Reading a nanobody interface on a HicB family antitoxin

A tryptophan, set in a helix among leucine and valine side chains, marks this site on a type II toxin-antitoxin system HicB family antitoxin from a Chloroflexota bacterium. Neighboring strands and an acidic loop complete the surface. The binder is a 126-residue nanobody.

Target sequence: MNPQHYSMLIQWDDEDNIYIVSIPELKLKTHGKTYDEAVKNALEVIELWLEVATSDGRPIPPPQKYVA

Starting nanobody: QVQLVESGGGLVQAGGSLRLSCAVSGRTSLIFSHGWFRQAPGKEREFVATIITAIDYALYADSVKGRFTISRDTAKNMVFLQMNSLKIEDTALYYCAVSKSGGYEDQSEVSQYDYWGQGTQVTVSS

This is the structural model for those sequences.
Amino acid sequence: MNPQHYSMLIQWDDEDNIYIVSIPELKLKTHGKTYDEAVKNALEVIELWLEVATSDGRPIPPPQKYVA
Amino acid sequence: QVQLVESGGGLVQAGGSLRLSCAVSGRTSLIFSHGWFRQAPGKEREFVATIITAIDYALYADSVKGRFTISRDTAKNMVFLQMNSLKIEDTALYYCAVSKSGGYEDQSEVSQYDYWGQGTQVTVSS
Repeated sequence: MNPQHYSMLIQWDDEDNIYIVSIPELKLKTHGKTYDEAVKNALEVIELWLEVATSDGRPIPPPQKYVA
Repeated sequence: QVQLVESGGGLVQAGGSLRLSCAVSGRTSLIFSHGWFRQAPGKEREFVATIITAIDYALYADSVKGRFTISRDTAKNMVFLQMNSLKIEDTALYYCAVSKSGGYEDQSEVSQYDYWGQGTQVTVSS
């Protein structure tokens, strides 16, 4: 699985003044102070999730396809 | 704005068991991990265990693997450390900690944790 194929929704959070990144296929969230940091953090969390899922035998949801 | 209160420490003989509890309250959104650290007199605070909440995955220091287990009761906002086969070397003040980091950095580092409890003393006697 390529971590960069998973979907990301990036939203601004006024309460904590940060960007929230949601990865819907994996039901994951993380955050960052900038757009770049938020994306970097999301990729790290996806990669860790995939490593743990492979090691534990957890099912891995496929990335969602773009539909035009 | 997270408050952490540890309990469950005490005096126990080597080979015995203790279960530490950490009550977590306040602004608990965006918590990345719950950690346990310990500090013996004259030593630096050292990593014991952490649980990464988003992926429900636990990491342990080599010195405690197979003996200690971290767990959560999400409904009660509680984090636990089950300590079995205790050794004299486990004697320390045990701290619960919370990280609100956004990425996977070294979760064994003290600097990754934003909020700390006051600690609970564990004393293991021969």

Every structure and outcome here is a computer prediction, and none is a measurement of binding. Numbering runs sequentially along each chain, not by an antibody scheme. All substitutions are in the nanobody, whose binding loops are CDR1, CDR2 and CDR3. Each variant is built on and compared with the current lead, initially the starting design.

1. What happens on changing arginine 27 to glutamate and serine 101 to asparagine? Result: The variant underperforms in silico. In CDR1, Arg27 forms salt bridges with target Glu15 and Asp16, whereas Glu27 holds no contact, probably repelled by that acidic loop. Position 101 in CDR3 only grazes target His31 either way.

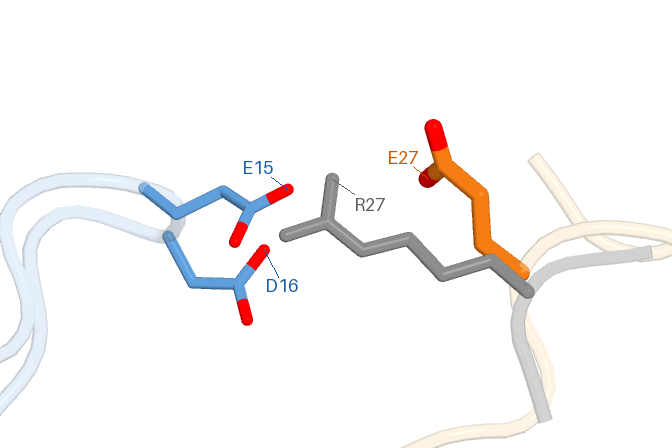
Arginine 27 to glutamate near target Glu15 and Asp16, with the old side chain gray, the new one orange and target residues blue. Each close-up shows one of several predicted models, with close polar atoms joined by dashes; the discussion ignores those that don't recur across predictions.

2. How do leucine 30 to glutamine, phenylalanine 32 to methionine, tyrosine 57 to phenylalanine and glycine 102 to valine fare together? Result: They are predicted to destabilize the complex severely. No reliable binding arrangement emerges, so blame cannot be assigned. In the current lead, Leu30 meets target Asp16, Ile20 and His31, Phe32 meets target Val45, Tyr57 meets target Val52, and the Gly102 backbone hydrogen-bonds to target Thr30.

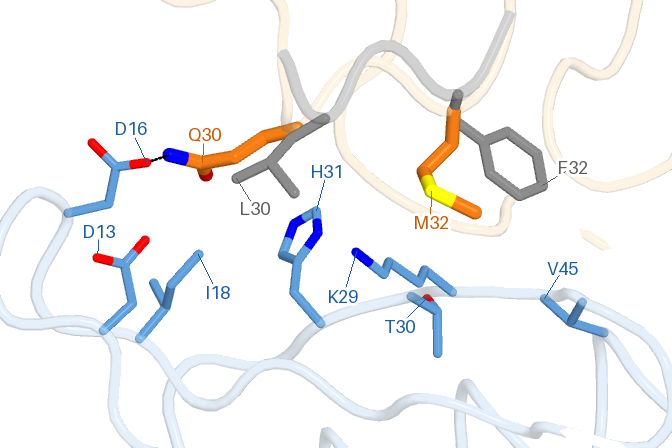
Leucine 30 to glutamine and phenylalanine 32 to methionine, with target Asp16, His31 and Val45.

3. What follows from tyrosine 104 to lysine and glutamate 105 to arginine in CDR3? Result: This pair outperforms in silico and becomes the current lead. Glu105 sits near the like-charged target Glu44, and Arg105 turns that likely repulsion into a salt bridge. Lys104 keeps the backbone hydrogen bond to Glu44 and leans against it, giving up tyrosine's contact with target Leu48.

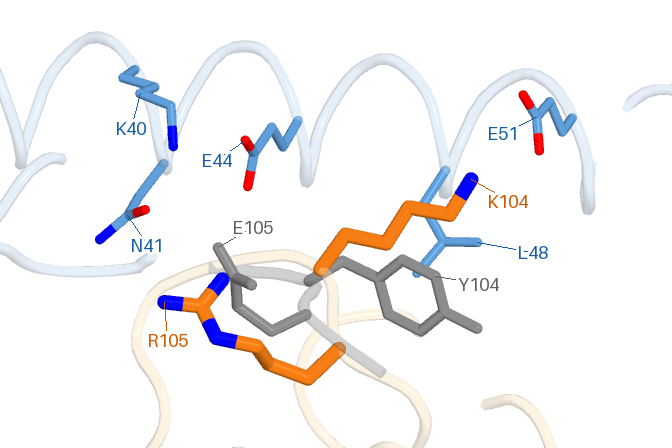
Tyrosine 104 to lysine and glutamate 105 to arginine, with target Glu44 and Leu48.

4. What about isoleucine 55 to threonine with serine 101 to arginine? Result: The pair is predicted to destabilize the complex. In CDR2, Thr55 still reaches target Trp49 and Val52 but loses target Leu48 and a backbone bond to target Arg58. A smaller, polar side chain plausibly suits this hydrophobic patch less well. Arg101, like serine, only skims target His31.

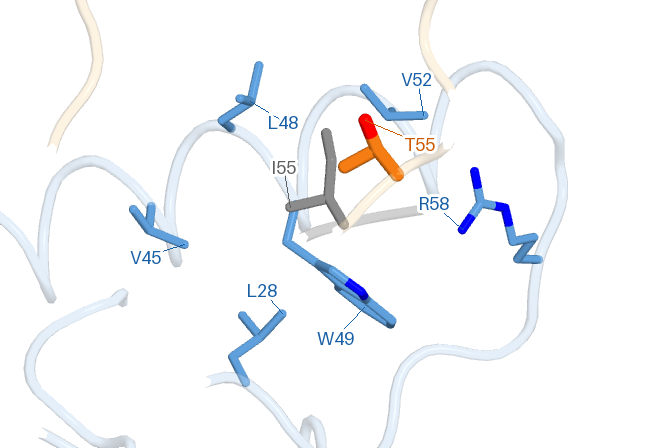
Isoleucine 55 to threonine, with target Leu48, Trp49, Val52 and Arg58.

5. How does the design respond to arginine 27 to tyrosine and alanine 54 to leucine? Result: It underperforms in silico. Uncharged Tyr27 replaces none of arginine's salt bridges, here with target Asp13, Glu15 and Asp16. Leu54 in CDR2 merely brushes target Leu28, Lys29 and Thr30, apparently too little to compensate.

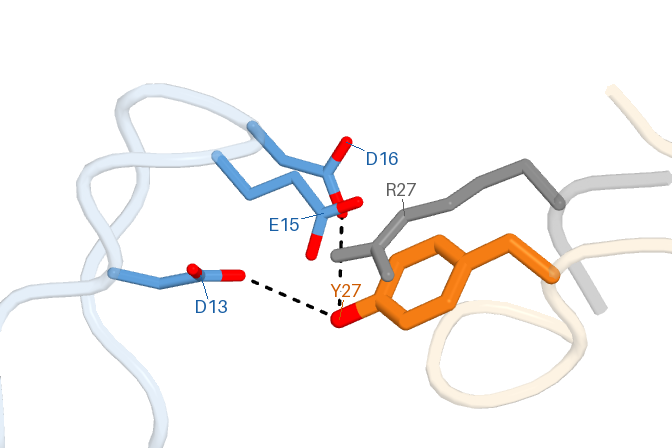
Arginine 27 to tyrosine, with target Asp13, Glu15 and Asp16.

6. What comes of leucine 30 to histidine and lysine 104 to threonine? Result: Predicted to stabilize the complex, they enter the current lead. His30 gives up contact with target His31 but hydrogen-bonds to target Asp13 and Asp16 while touching Ile18 and Ile20. Compact Thr104 retains the backbone bond to target Glu44 and adds contact with target Val45 and Leu48. Either could drive the gain, which comes despite CDR2 losing its bonds to target Arg58.

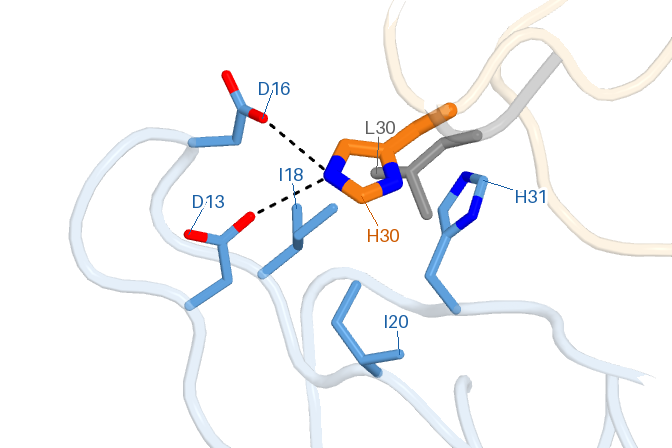
Leucine 30 to histidine, with target Asp13, Asp16, Ile18, Ile20 and His31.

7. What is the effect of tyrosine 57 to tryptophan and glycine 103 to leucine? Result: The variant underperforms in silico by a wide margin. Trp57 keeps target Leu48 but loses Val52. Gly103 lies lightly by target Asn41 and Glu44, whereas Leu103 rests against target Lys40. Backbone bonds from Ser101 and Gly102 vanish, suggesting that added bulk displaces CDR3.

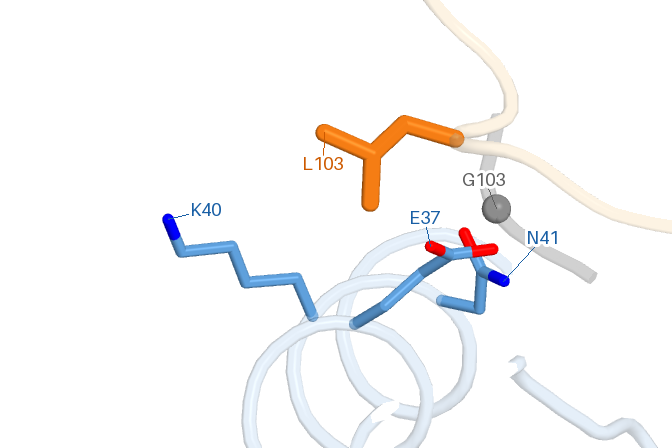
Glycine 103 to leucine, with the old binder laid onto the new pose and target Glu37, Lys40 and Asn41 drawn.

8. Where do isoleucine 55 to valine, glycine 103 to arginine, threonine 104 to aspartate and arginine 105 to tryptophan take the design? Result: Strong destabilization is predicted, with no trustworthy model of the complex. Tryptophan cannot reproduce the Arg105 salt bridge to target Glu44, and aspartate brings negative charge to a position beside that glutamate. Both are plausible causes, but the four substitutions cannot be separated.

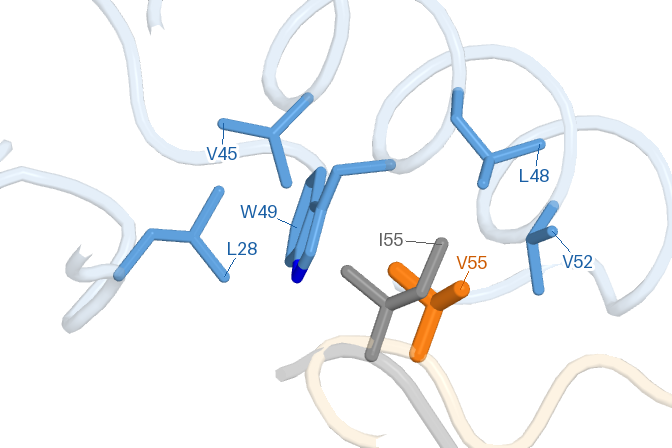
Isoleucine 55 to valine, with target Leu48, Trp49 and Val52.

9. How do serine 101 to asparagine and threonine 104 to phenylalanine perform? Result: They underperform in silico. Asn101 lacks serine's backbone bond to target Asn41. Phe104 loses threonine's backbone bond to target Glu44 and its contacts with Val45 and Leu48, perhaps because the ring cannot sit as close to the helix.

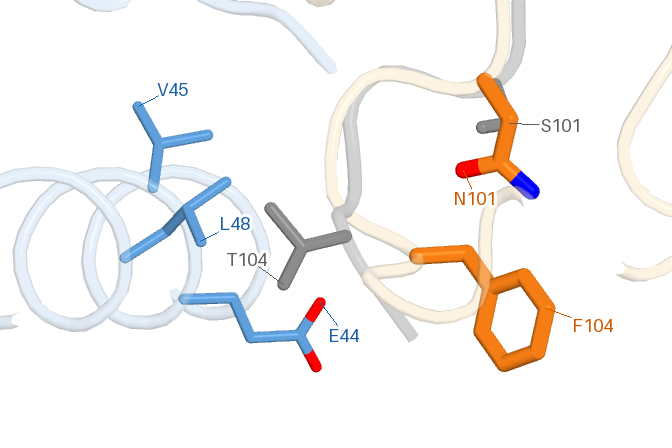
Threonine 104 to phenylalanine and serine 101 to asparagine, with target Glu44, Val45 and Leu48.

10. What do phenylalanine 32 to arginine and lysine 100 to arginine bring? Result: The complex is predicted to be destabilized. Arg32 trades hydrophobic contact with target Val45 for hydrogen bonds to target Thr30 and His31, while Arg100 preserves the backbone bond to His31. Ser101 and Gly102 lose their backbone bonds to the target, which may outweigh the additions.

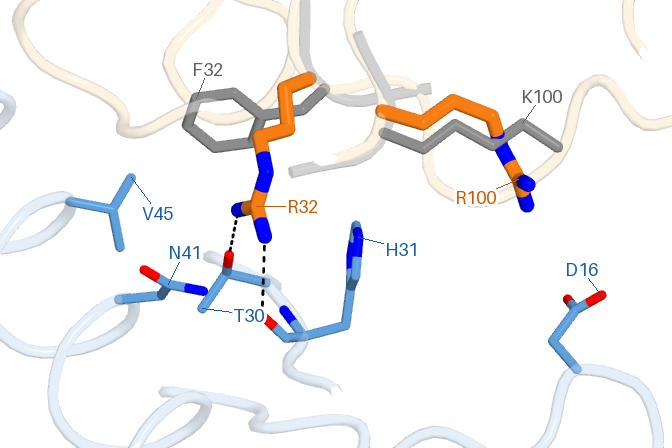
Phenylalanine 32 to arginine and lysine 100 to arginine, with target Thr30, His31 and Val45.

11. What happens with tyrosine 57 to phenylalanine and lysine 100 to threonine? Result: The variant underperforms in silico. Phe57 still lies against target Leu48 and Val52, and Thr100 keeps the backbone bond to target His31. The contacts do not explain the decline.

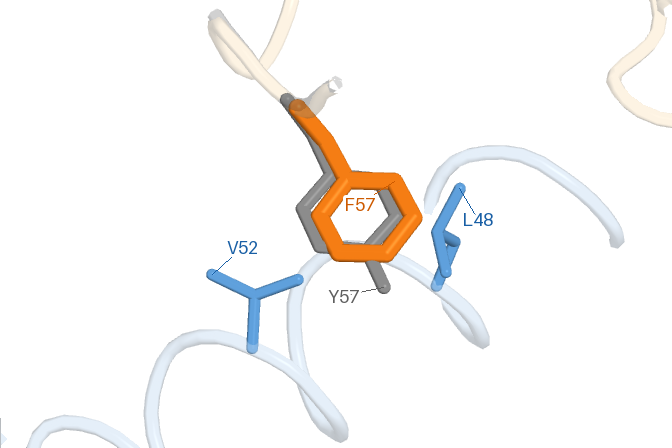
Tyrosine 57 to phenylalanine, with target Leu48 and Val52.

12. How does CDR1 respond to arginine 27 to asparagine and histidine 30 to aspartate? Result: A large destabilization is predicted. Asn27 loses the salt bridge to target Asp16, and Asp30 replaces histidine's hydrogen bonds with a like charge beside that same residue. The neighboring Ser29 loses its bond to Asp16 too. Charge mismatch is a likely cause.

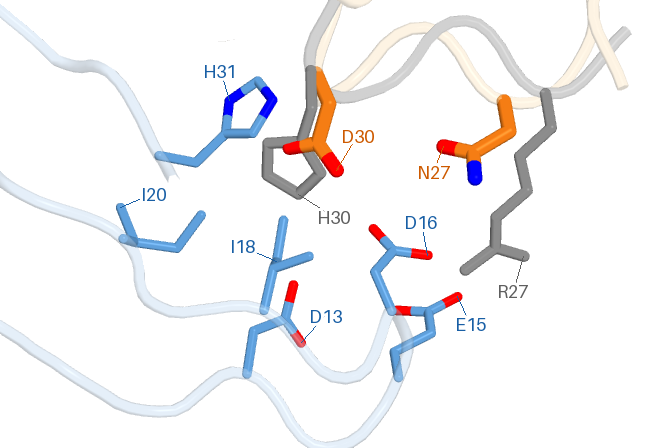
Histidine 30 to aspartate and arginine 27 to asparagine, with target Asp13, Glu15 and Asp16.

13. What about serine 101 to asparagine with aspartate 106 to glycine? Result: This variant outperforms in silico and takes over as the current lead. The backbone bond to target Asn41 passes from position 101 to Gly103, and Thr104 gains a hydrogen bond to the backbone of target Glu44, although Arg105 loses its salt bridge. Position 106 makes no lasting contact either way, so any benefit there may come from flexibility or reduced negative charge.

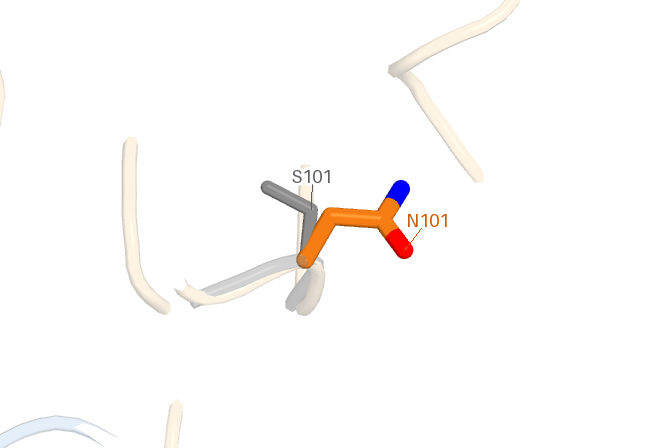
Serine 101 to asparagine, with no target residue close enough to draw.

14. What follows from glycine 103 to asparagine and threonine 104 to histidine? Result: The design falls far behind in silico. Asn103 loses the backbone bond to target Asn41. His104 hydrogen-bonds to target Thr30 but leaves Val45 and Leu48, while Gly102 loses its own bond to Thr30. Larger residues again seem to unseat this stretch of CDR3.

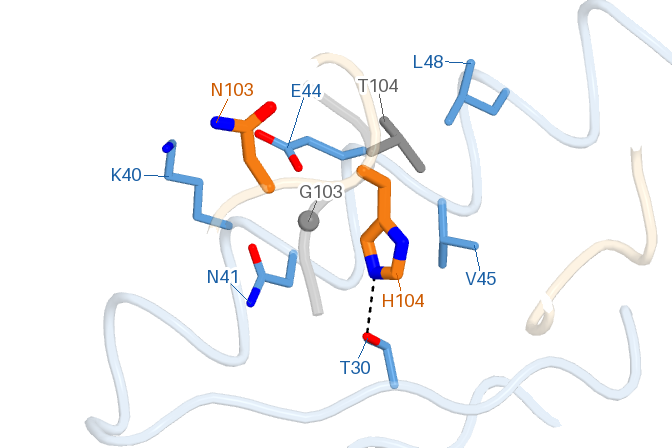
Threonine 104 to histidine and glycine 103 to asparagine, with target Thr30, Asn41, Glu44, Val45 and Leu48.

15. How do histidine 30 to leucine, serine 33 to alanine, glycine 103 to serine and glutamine 107 to lysine fare? Result: The set is predicted to stabilize the complex and becomes the current lead. Leu30 exchanges histidine's hydrogen bonds for contact with target His31. Ser103 trades the bond to target Asn41 for one to Glu44, Arg105 regains its salt bridge, and Gly102 adds a backbone bond to His31. Positions 33 and 107 hold no steady contact, and no substitution can be credited alone.

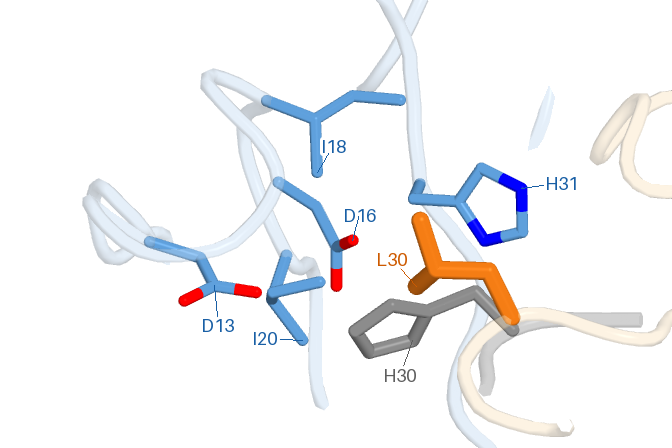
Histidine 30 to leucine, with target Asp13, Asp16, Ile18 and His31.

16. What comes of isoleucine 55 to threonine and glycine 102 to methionine? Result: Severe destabilization is predicted, and no dependable arrangement is found. In the current lead, Ile55 covers target Leu48 and Trp49, and Gly102 bonds through its backbone to target Thr30 and His31. Such a close approach may leave no room for methionine.

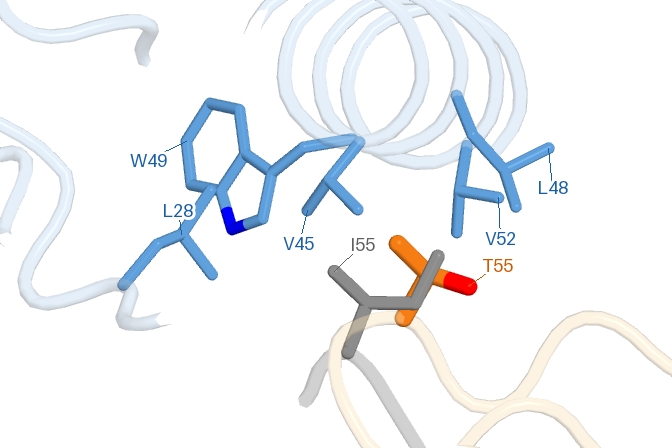
Isoleucine 55 to threonine, with target Leu48, Trp49 and Val52.

17. What is the effect of tyrosine 57 to serine, glycine 102 to serine, serine 103 to proline and threonine 104 to isoleucine? Result: The variant underperforms heavily in silico. Ser57 no longer reaches the target helix, and Ser102 loses both bonds to the target strand. Pro103 touches target Asn41 but lacks serine's hydrogen bond to Glu44. Ile104 keeps target Val45 and Leu48 while losing its backbone bond to Glu44.

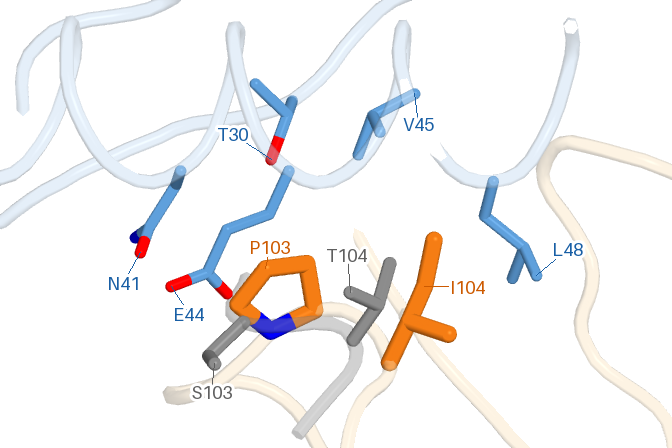
Threonine 104 to isoleucine and serine 103 to proline, with target Asn41, Glu44, Val45 and Leu48.

Variant 15 is the best overall and far outperforms the starting design in silico, with a confidently predicted interface. Its net substitutions are serine 33 to alanine, serine 101 to asparagine, glycine 103 to serine, tyrosine 104 to threonine, glutamate 105 to arginine, aspartate 106 to glycine and glutamine 107 to lysine.

Final nanobody: QVQLVESGGGLVQAGGSLRLSCAVSGRTSLIFAHGWFRQAPGKEREFVATIITAIDYALYADSVKGRFTISRDTAKNMVFLQMNSLKIEDTALYYCAVSKNGSTRGKSEVSQYDYWGQGTQVTVSS

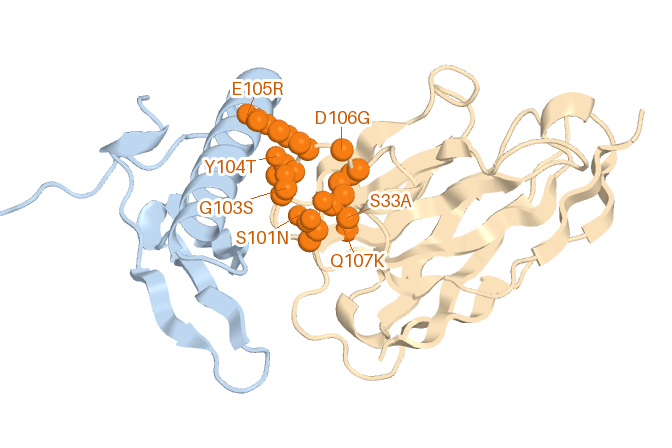
The whole final complex, with the target pale blue, the binder pale orange and side chains that differ from the start as orange spheres.

What does this target want? Since every variant combines substitutions, each preference is an inference. The predictions favor positive charge facing the acidic patches: binder Arg27 at target Glu15 and Asp16, and binder Arg105 at target Glu44. They favor hydrophobic cover from binder Ile55 and Tyr57 over target Leu48, Trp49 and Val52, with leucine or histidine at binder position 30 and phenylalanine at 32. In CDR3 they favor a close-fitting backbone: Lys100 and Gly102 along target Thr30 and His31, serine or glycine at 103, and threonine at 104 against the helix. They disfavor acidic residues facing target Asp16 or Glu44, small polar replacements at binder positions 55 and 57, any side chain at 102, and bulky ones at 103 or 104.